The surface this binder covered was a patch of helices and loops on a YHS domain protein from Legionellaceae, where methionine, alanine, leucine and valine lay among several lysines and two histidines. Every structure and every shift in binding described here came from computation, and none was observed in an experiment.

Here is the target: MRNLRSGCIFLVSFFSLIFNLHAAKAFETQALGANGYDLVAYQTDDKAVPGSSDFFSFNNGVTYLFATQSHKDLFDKNPMKYLPAYGGYCAMAMTLGKKHPTDPQAFLVVDGKLYLNKAKVRDKWLQDIPGHIKKADAIWEKIKDTDPAKL

And here is the starting minibinder, 81 residues long: DNEDKKKEVKEAAKKLFKAMDNGDDPDDPVFDLVMAMLDDDEKLEKMFKKLFKEEKKGGKGDLKKLVKDLVAAYMKKVDKQ

Predicted starting complex, target first:
């Protein structure tokens, strides 16, 4: 039992380090909301503003950065006001049932809701904003809990 | 105009075929091609969904055929406009 404990401790520590490195990389890649851009600034300034590591919050396993303490405080008081549609996935891609990354500069706030897109599809999104929202909303309700890799 | 639309689709298709030939992940080139062709057309949208599904299977021969068929369908649609 004692010899087994010593071997298990080394193996567990080694595998734990490997898993922690993979989790940290995945967390860093997938858990950084809006590419590190300030979600509050989209609403208050109608601008894509990079956040700072000095002002951050965690929400449902996602890290959000803010340009100022004031923006962090606003987010913390009412996160739902500032969180983007469709979990922050590309709104135009959502009309086709795909969860796809976005570009921070390709945004639009419509009736107080932030929509993010890839830059390449921004013009297509703008061609029929109400129609695209209606289609994307309906699809999001069907796939919001589905792993992007299965879409 | 129609010639600019065709040029954009041809460029995106070339990038996708190059990625497939090199063994690179085709996901971003497939997405870019599909987004270049968006035109509120139900027939094209069904073909886009088939393309996404085939991409996930990793089927190389079938993916190239679907891309060629999709591009041809799009070019015919644009020529009729």
């Amino acid at each position: 039992m004692r010899n087994l404990r010593s071997g298990c401790i080394f193996l567990v520590s080694f595998f734990s380090l490997i898993f922690n490195l993979h989790a940290a990389k995945a967390f860093e890649t997938q858990a950084l909301g809006a590419n590190g851009y300030d979600l509050v600034a989209y609403q208050t300034d109608d601008k894509a503003v990079p956040g700072s590591s000095d002002f951050f919050s965690f929400n449902n396993g996602v890290t959000y950065l803010f340009a100022t303490q004031s923006h962090k405080d606003l987010f913390d008081k009412n996160p739902m006001k500032y969180l983007p549609a469709y979990g922050g996935y590309c709104a135009m891609a959502m009309t086709l049932g795909k969860k796809h990354p976005t570009d921070p500069q390709a945004f639009l706030v419509v009736d107080g809701k932030l929509y993010l897109n890839k830059a390449k599809v921004r013009d297509k999104w703008l061609q029929d904003i109400p129609g695209h929202i209606k289609k994307a909303d309906a699809i999001w309700e069907k796939i919001k809990d589905t792993d992007p890799a299965k879409l | 105009d129609n010639e600019d639309k065709k040029k954009e689709v041809k460029e995106a298709a070339k990038k996708l075929f190059k990625a497939m030939d090199n063994g690179d992940d085709p996901d971003d080139p497939v997405f870019d091609l599909v987004m270049a062709m968006l035109d509120d057309d139900e027939k094209l949208e069904k073909m886009f969904k088939k393309l996404f599904k085939e991409e996930k299977k990793g089927g190389k021969g079938d993916l190239k055929k679907l891309v060629k068929d999709l591009v041809a369908a799009y070019m015919k649609k644009v020529d009729k406009q």

Each variant was made from the best design so far, the parent, and compared with it. All changes were in the binder.

We begin with E3K, K49Q and K56R, which together were expected to improve binding. In helix 3, Lys49 had made no steady contact, whereas Gln49 hydrogen-bonded to the backbone of target Leu96. Arg56 lay against target Lys150 and Leu151, as the lysine had, and position 3 stayed out of contact. The new hydrogen bond may explain the gain, but it was not tested separately. All three changes were kept.

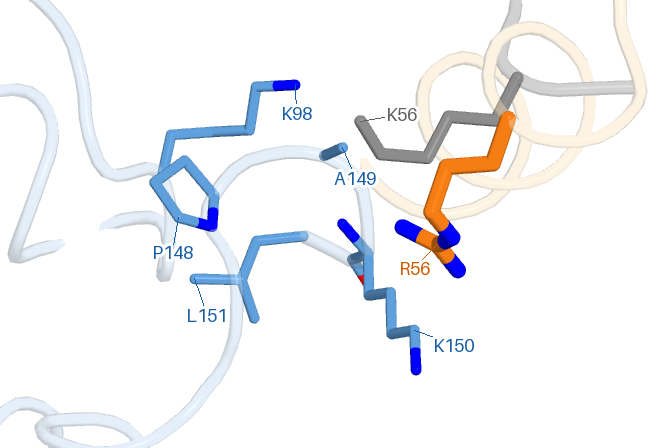
K56R near target Lys150 and Leu151, with the old side chain gray, the new one orange and target residues blue. Dashes in these pictures mark polar contacts in a single prediction; the discussion ignores those that don't recur across predictions.

Swapping in F52L gave a far weaker predicted binder. Phe52, in helix 3, had rested against target Lys98, while leucine only grazed Lys98 and Leu96. Helix 2 picked up contacts, but binder Glu45 and Phe48 lost target Leu96, and binder Leu38 lost target Met92. The large ring probably helped seat helix 3.

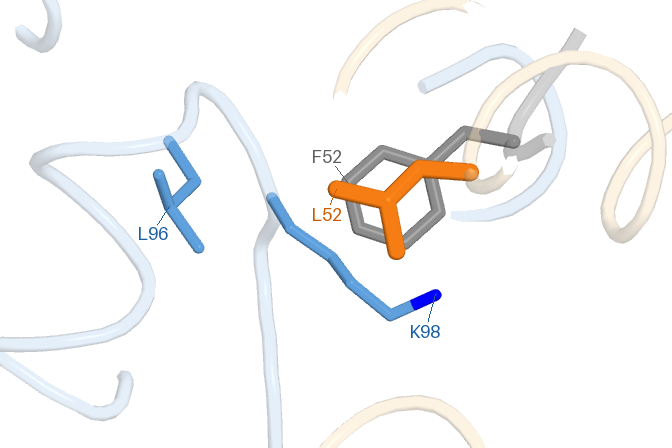
F52L beside target Leu96 and Lys98.

With E8V and F52L, computed affinity fell steeply, and the binder could not be placed reliably. Glu8, in helix 1, had made no lasting contact, and the loss of Phe52 had already proved costly by itself.

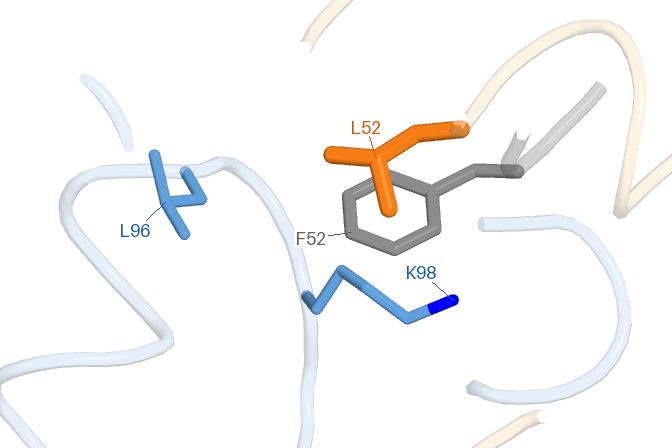
F52L in this variant, with target Leu96 and Lys98.

With D40E in place, the binder was predicted to bind about as well as before. Neither acid at this loop position held a steady contact, which fits the result. Binder Asp28 gained a hydrogen bond to target His100, but the parent stayed.

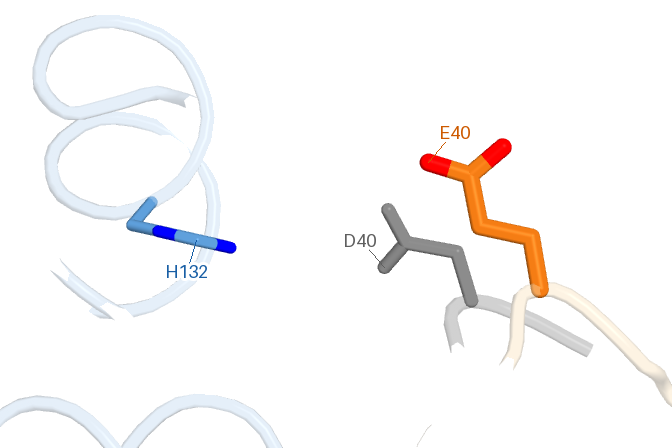
D40E near target His132.

L38E, in the same loop, was expected to weaken binding. Leucine had nestled against target Met92, Leu96 and Lys124. Glutamate kept Met92 and Lys124 but lost Leu96, as did binder Glu45. A carboxylate presumably suited that greasy spot poorly.

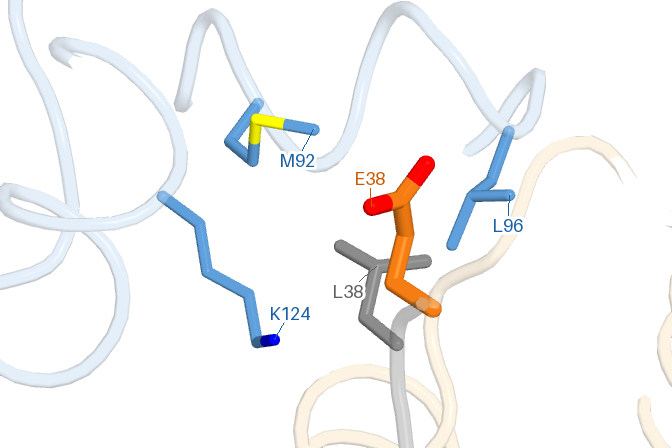
L38E among target Met92, Leu96 and Lys124.

Introducing M35K left a much weaker binder in the predictions. Met35, in helix 2, had lain against target Leu96 and Val121, and with lysine no trustworthy complex emerged. Burying a charge between hydrophobic side chains is expensive, and that was the likely cause.

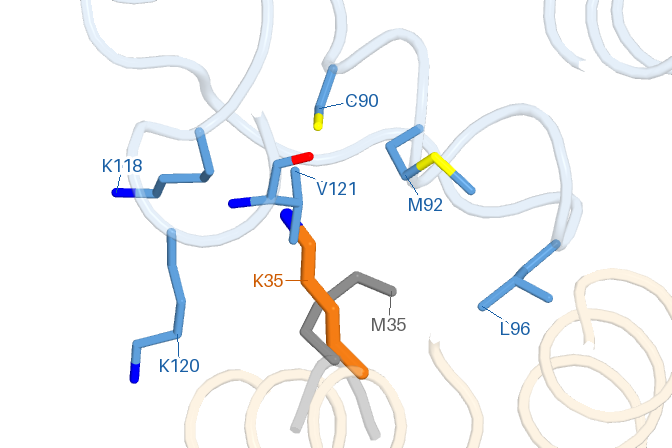
M35K laid onto the parent's pose, near target Met92, Leu96 and Val121.

With F31Q and F52T, modelled affinity dropped sharply, and the binder's position became uncertain. Phe31, in helix 2, had fitted against target Ala93, His100 and Lys118, and Phe52 against target Lys98. Smaller polar side chains probably could not replace those broad nonpolar faces.

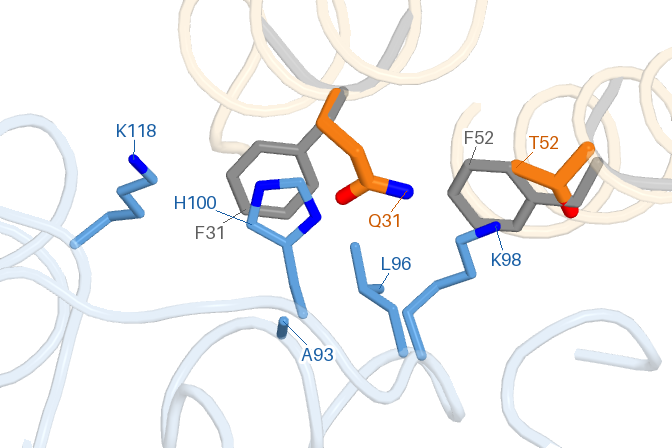
F31Q and F52T laid onto the parent's pose, near target Ala93, Lys98, His100 and Lys118.

Carrying D27R, F31L and E45M, the binder plausibly bound far worse, by the computation, which found no dependable placement. In the parent, Asp27 had brushed target Lys98, and Glu45 had touched target Leu96 and formed a salt bridge with Lys135. Losing the Phe31 ring could have hurt, as could a more positive binder facing those lysines.

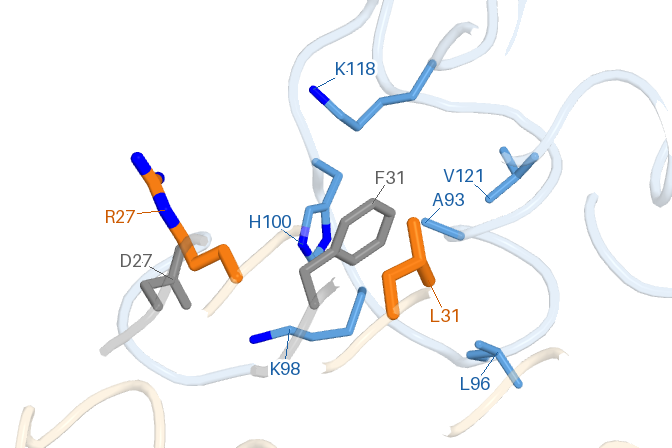
F31L and D27R near target Ala93, Lys98, His100 and Lys118.

F31Y with F52Y was expected to weaken binding greatly. Each ring gained only a hydroxyl, yet no reliable complex remained. Perhaps the site by target Ala93 and His100, or the one by Lys98, lacked room or a partner for that group. We cannot tell which.

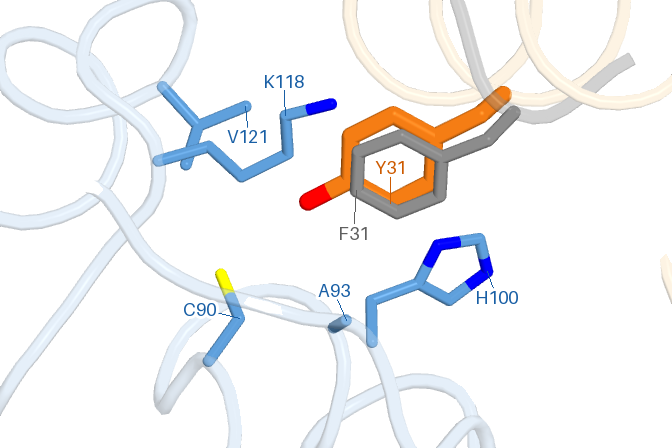
F31Y among target Cys90, Ala93, His100, Lys118 and Val121.

Swapping in L38V made a stronger predicted binder. Where leucine had leaned on target Met92, Leu96 and Lys124, valine's steady contact was a backbone hydrogen bond to Lys124. Reduced packing hardly explains a gain, though the compact, branched side chain may have settled the loop without glutamate's charge. This became the parent.

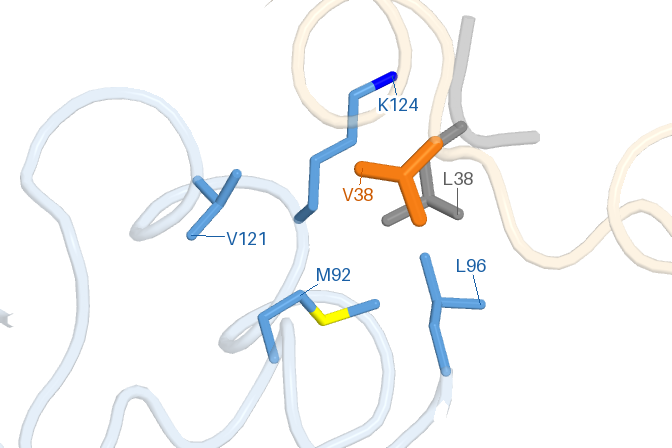
L38V with target Met92, Leu96, Val121 and Lys124.

With K15E and D28E, computed affinity rose. Asp28, in helix 2, had lacked a steady partner, but Glu28 hydrogen-bonded to target His100, perhaps thanks to its longer reach. Binder Asp32 also settled against target Lys120. Position 15, in helix 1, stayed out of contact, although its negative charge may have suited this lysine-rich site. Both changes went forward.

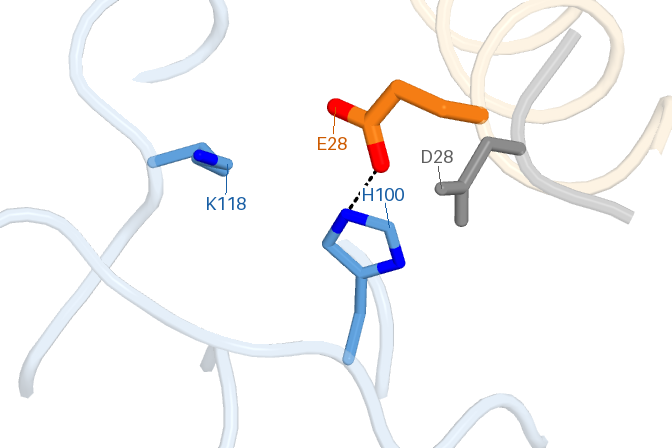
D28E beside target His100 and Lys118.

With L33F and A36I in helix 2, the binder plausibly bound better, as modelled. Position 33 made no steady contact either way, and position 36 kept its backbone hydrogen bond to target Lys124, so the effect seemed indirect. Binder Phe31 gained target Cys90 and binder Phe52 gained target Leu96, while binder Val38 lost packing with target Met92. The pair was kept.

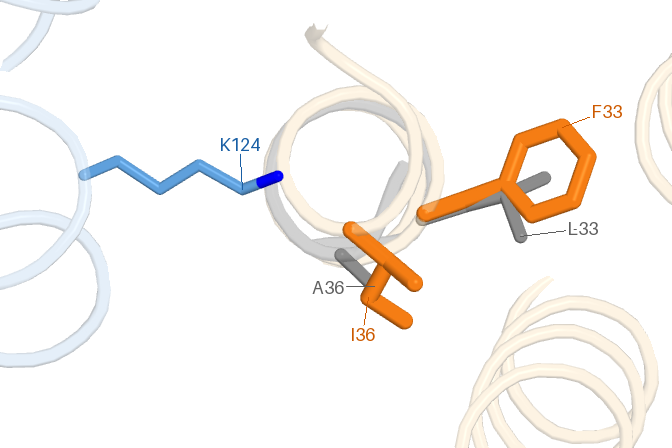
A36I and L33F, with target Lys124.

D27V, E28I and E45K were expected to weaken binding severely, and they left no credible bound arrangement. Asp27 had only skimmed the target, but Glu28 had bonded to target His100 and Lys118, and Glu45 to target Lys135. Removing those salt bridges and setting lysine opposite lysine probably spoiled the charge match.

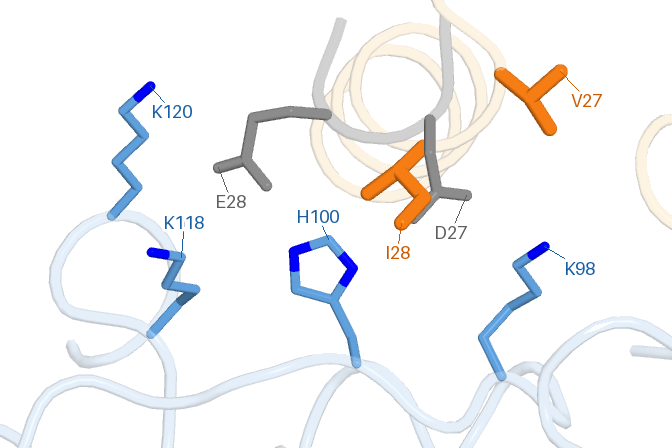
E28I and D27V laid onto the parent's pose, near target Lys98, His100 and Lys118.

Putting in F48Y and E55Q, both in helix 3, produced a far weaker predicted binder. Tyr48 still met target Leu96, as phenylalanine had, but Gln55 gave up a salt bridge to target Lys98. Binder Phe31, Met35 and Ile36 also lost contacts with target Cys90, Ala93 and Lys124, respectively. This variant alone could not separate the two changes.

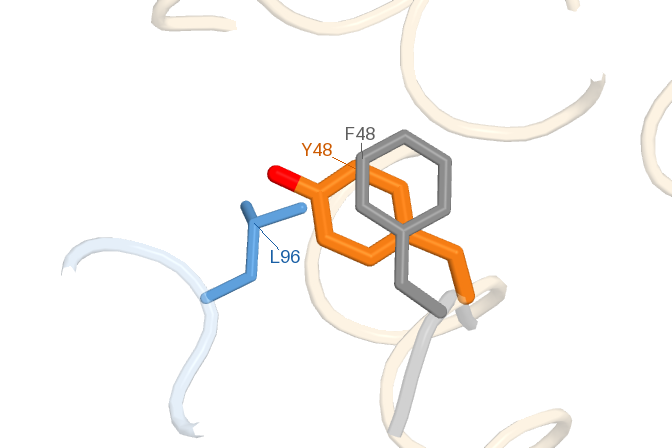
F48Y beside target Leu96.

With D27Q, F31S and D32E, modelled affinity fell a long way, and the binder shifted. Phe31 had been cradled by target Cys90, Ala93, His100, Lys118 and Val121, whereas serine merely skimmed Lys98 and His100. Glu32 lacked the aspartate's salt bridge to target Lys120, and Gln27 drifted toward the target's C-terminus. Binder Glu28, Ile36 and Asp40 lost polar contacts too, as though helix 2 had lost its anchor.

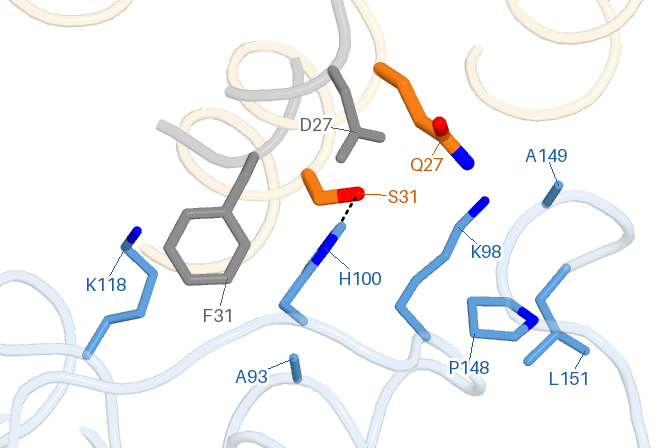
F31S and D27Q with target Ala93, Lys98, His100 and Leu151.

Given P26T, E55Q and L70I, the binder was predicted to bind better, and all three were kept. Positions 26 and 70, in helices 2 and 4, made no steady contact before or after. Gln55 again surrendered the salt bridge to target Lys98, and binder Asp40 lost one to target Lys135. However, binder Val34 gained packing with target Leu96, and binder Val38 with target Met92 and Lys124, which may have outweighed those losses. That E55Q was tolerated here suggests F48Y caused the earlier drop.

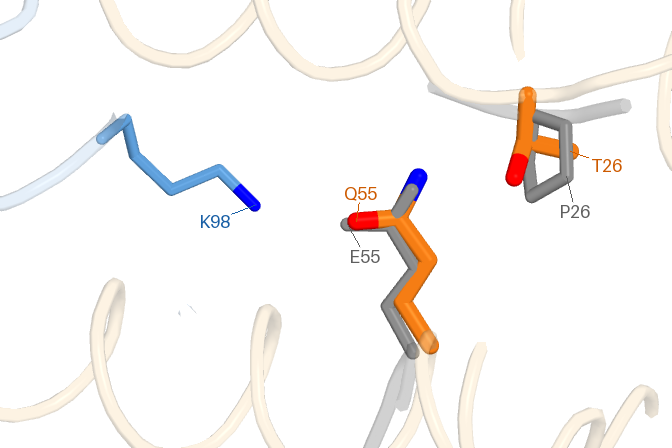
E55Q and P26T, with target Lys98.

That variant was the best overall, with a confidently modelled interface and far better predicted binding than the start.

Here is its sequence: DNKDKKKEVKEAAKELFKAMDNGDDTDEPVFDFVMIMVDDDEKLEKMFQKLFKEQRKGGKGDLKKLVKDIVAAYMKKVDKQ

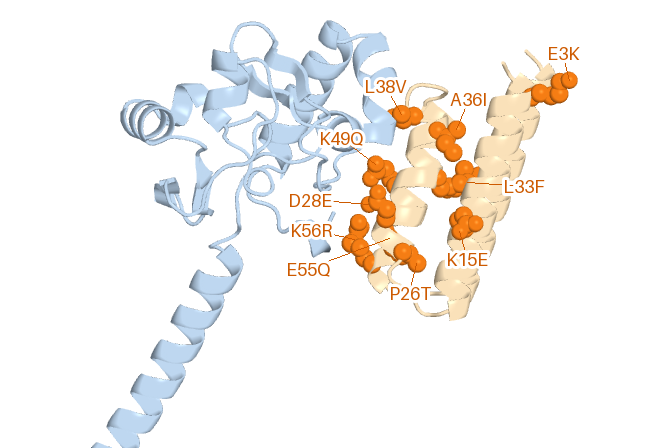
The final complex, with the target pale blue, the binder pale orange and side chains that differ from the start as orange spheres.

So what did this target want? The predictions favored a nonpolar core on the binder: Phe31 against target Cys90, Ala93 and His100, Met35 against target Met92, Leu96 and Val121, and Val34, Phe48 and Phe52 around target Leu96. At loop position 38, they preferred valine to leucine, and leucine to glutamate.

Around that core, they favored binder acids facing target lysines, with Glu28 at Lys118 and also His100, Asp32 at Lys120, and Glu45 at Lys135. Binder Gln49 and Arg56 added hydrogen bonds to the target's backbone, though none of these polar positions was tested alone. The predictions argued against lysine at 35, glutamate at 38 and leucine at 52, and against combinations that stripped those acids or replaced the interface phenylalanines, even with tyrosine.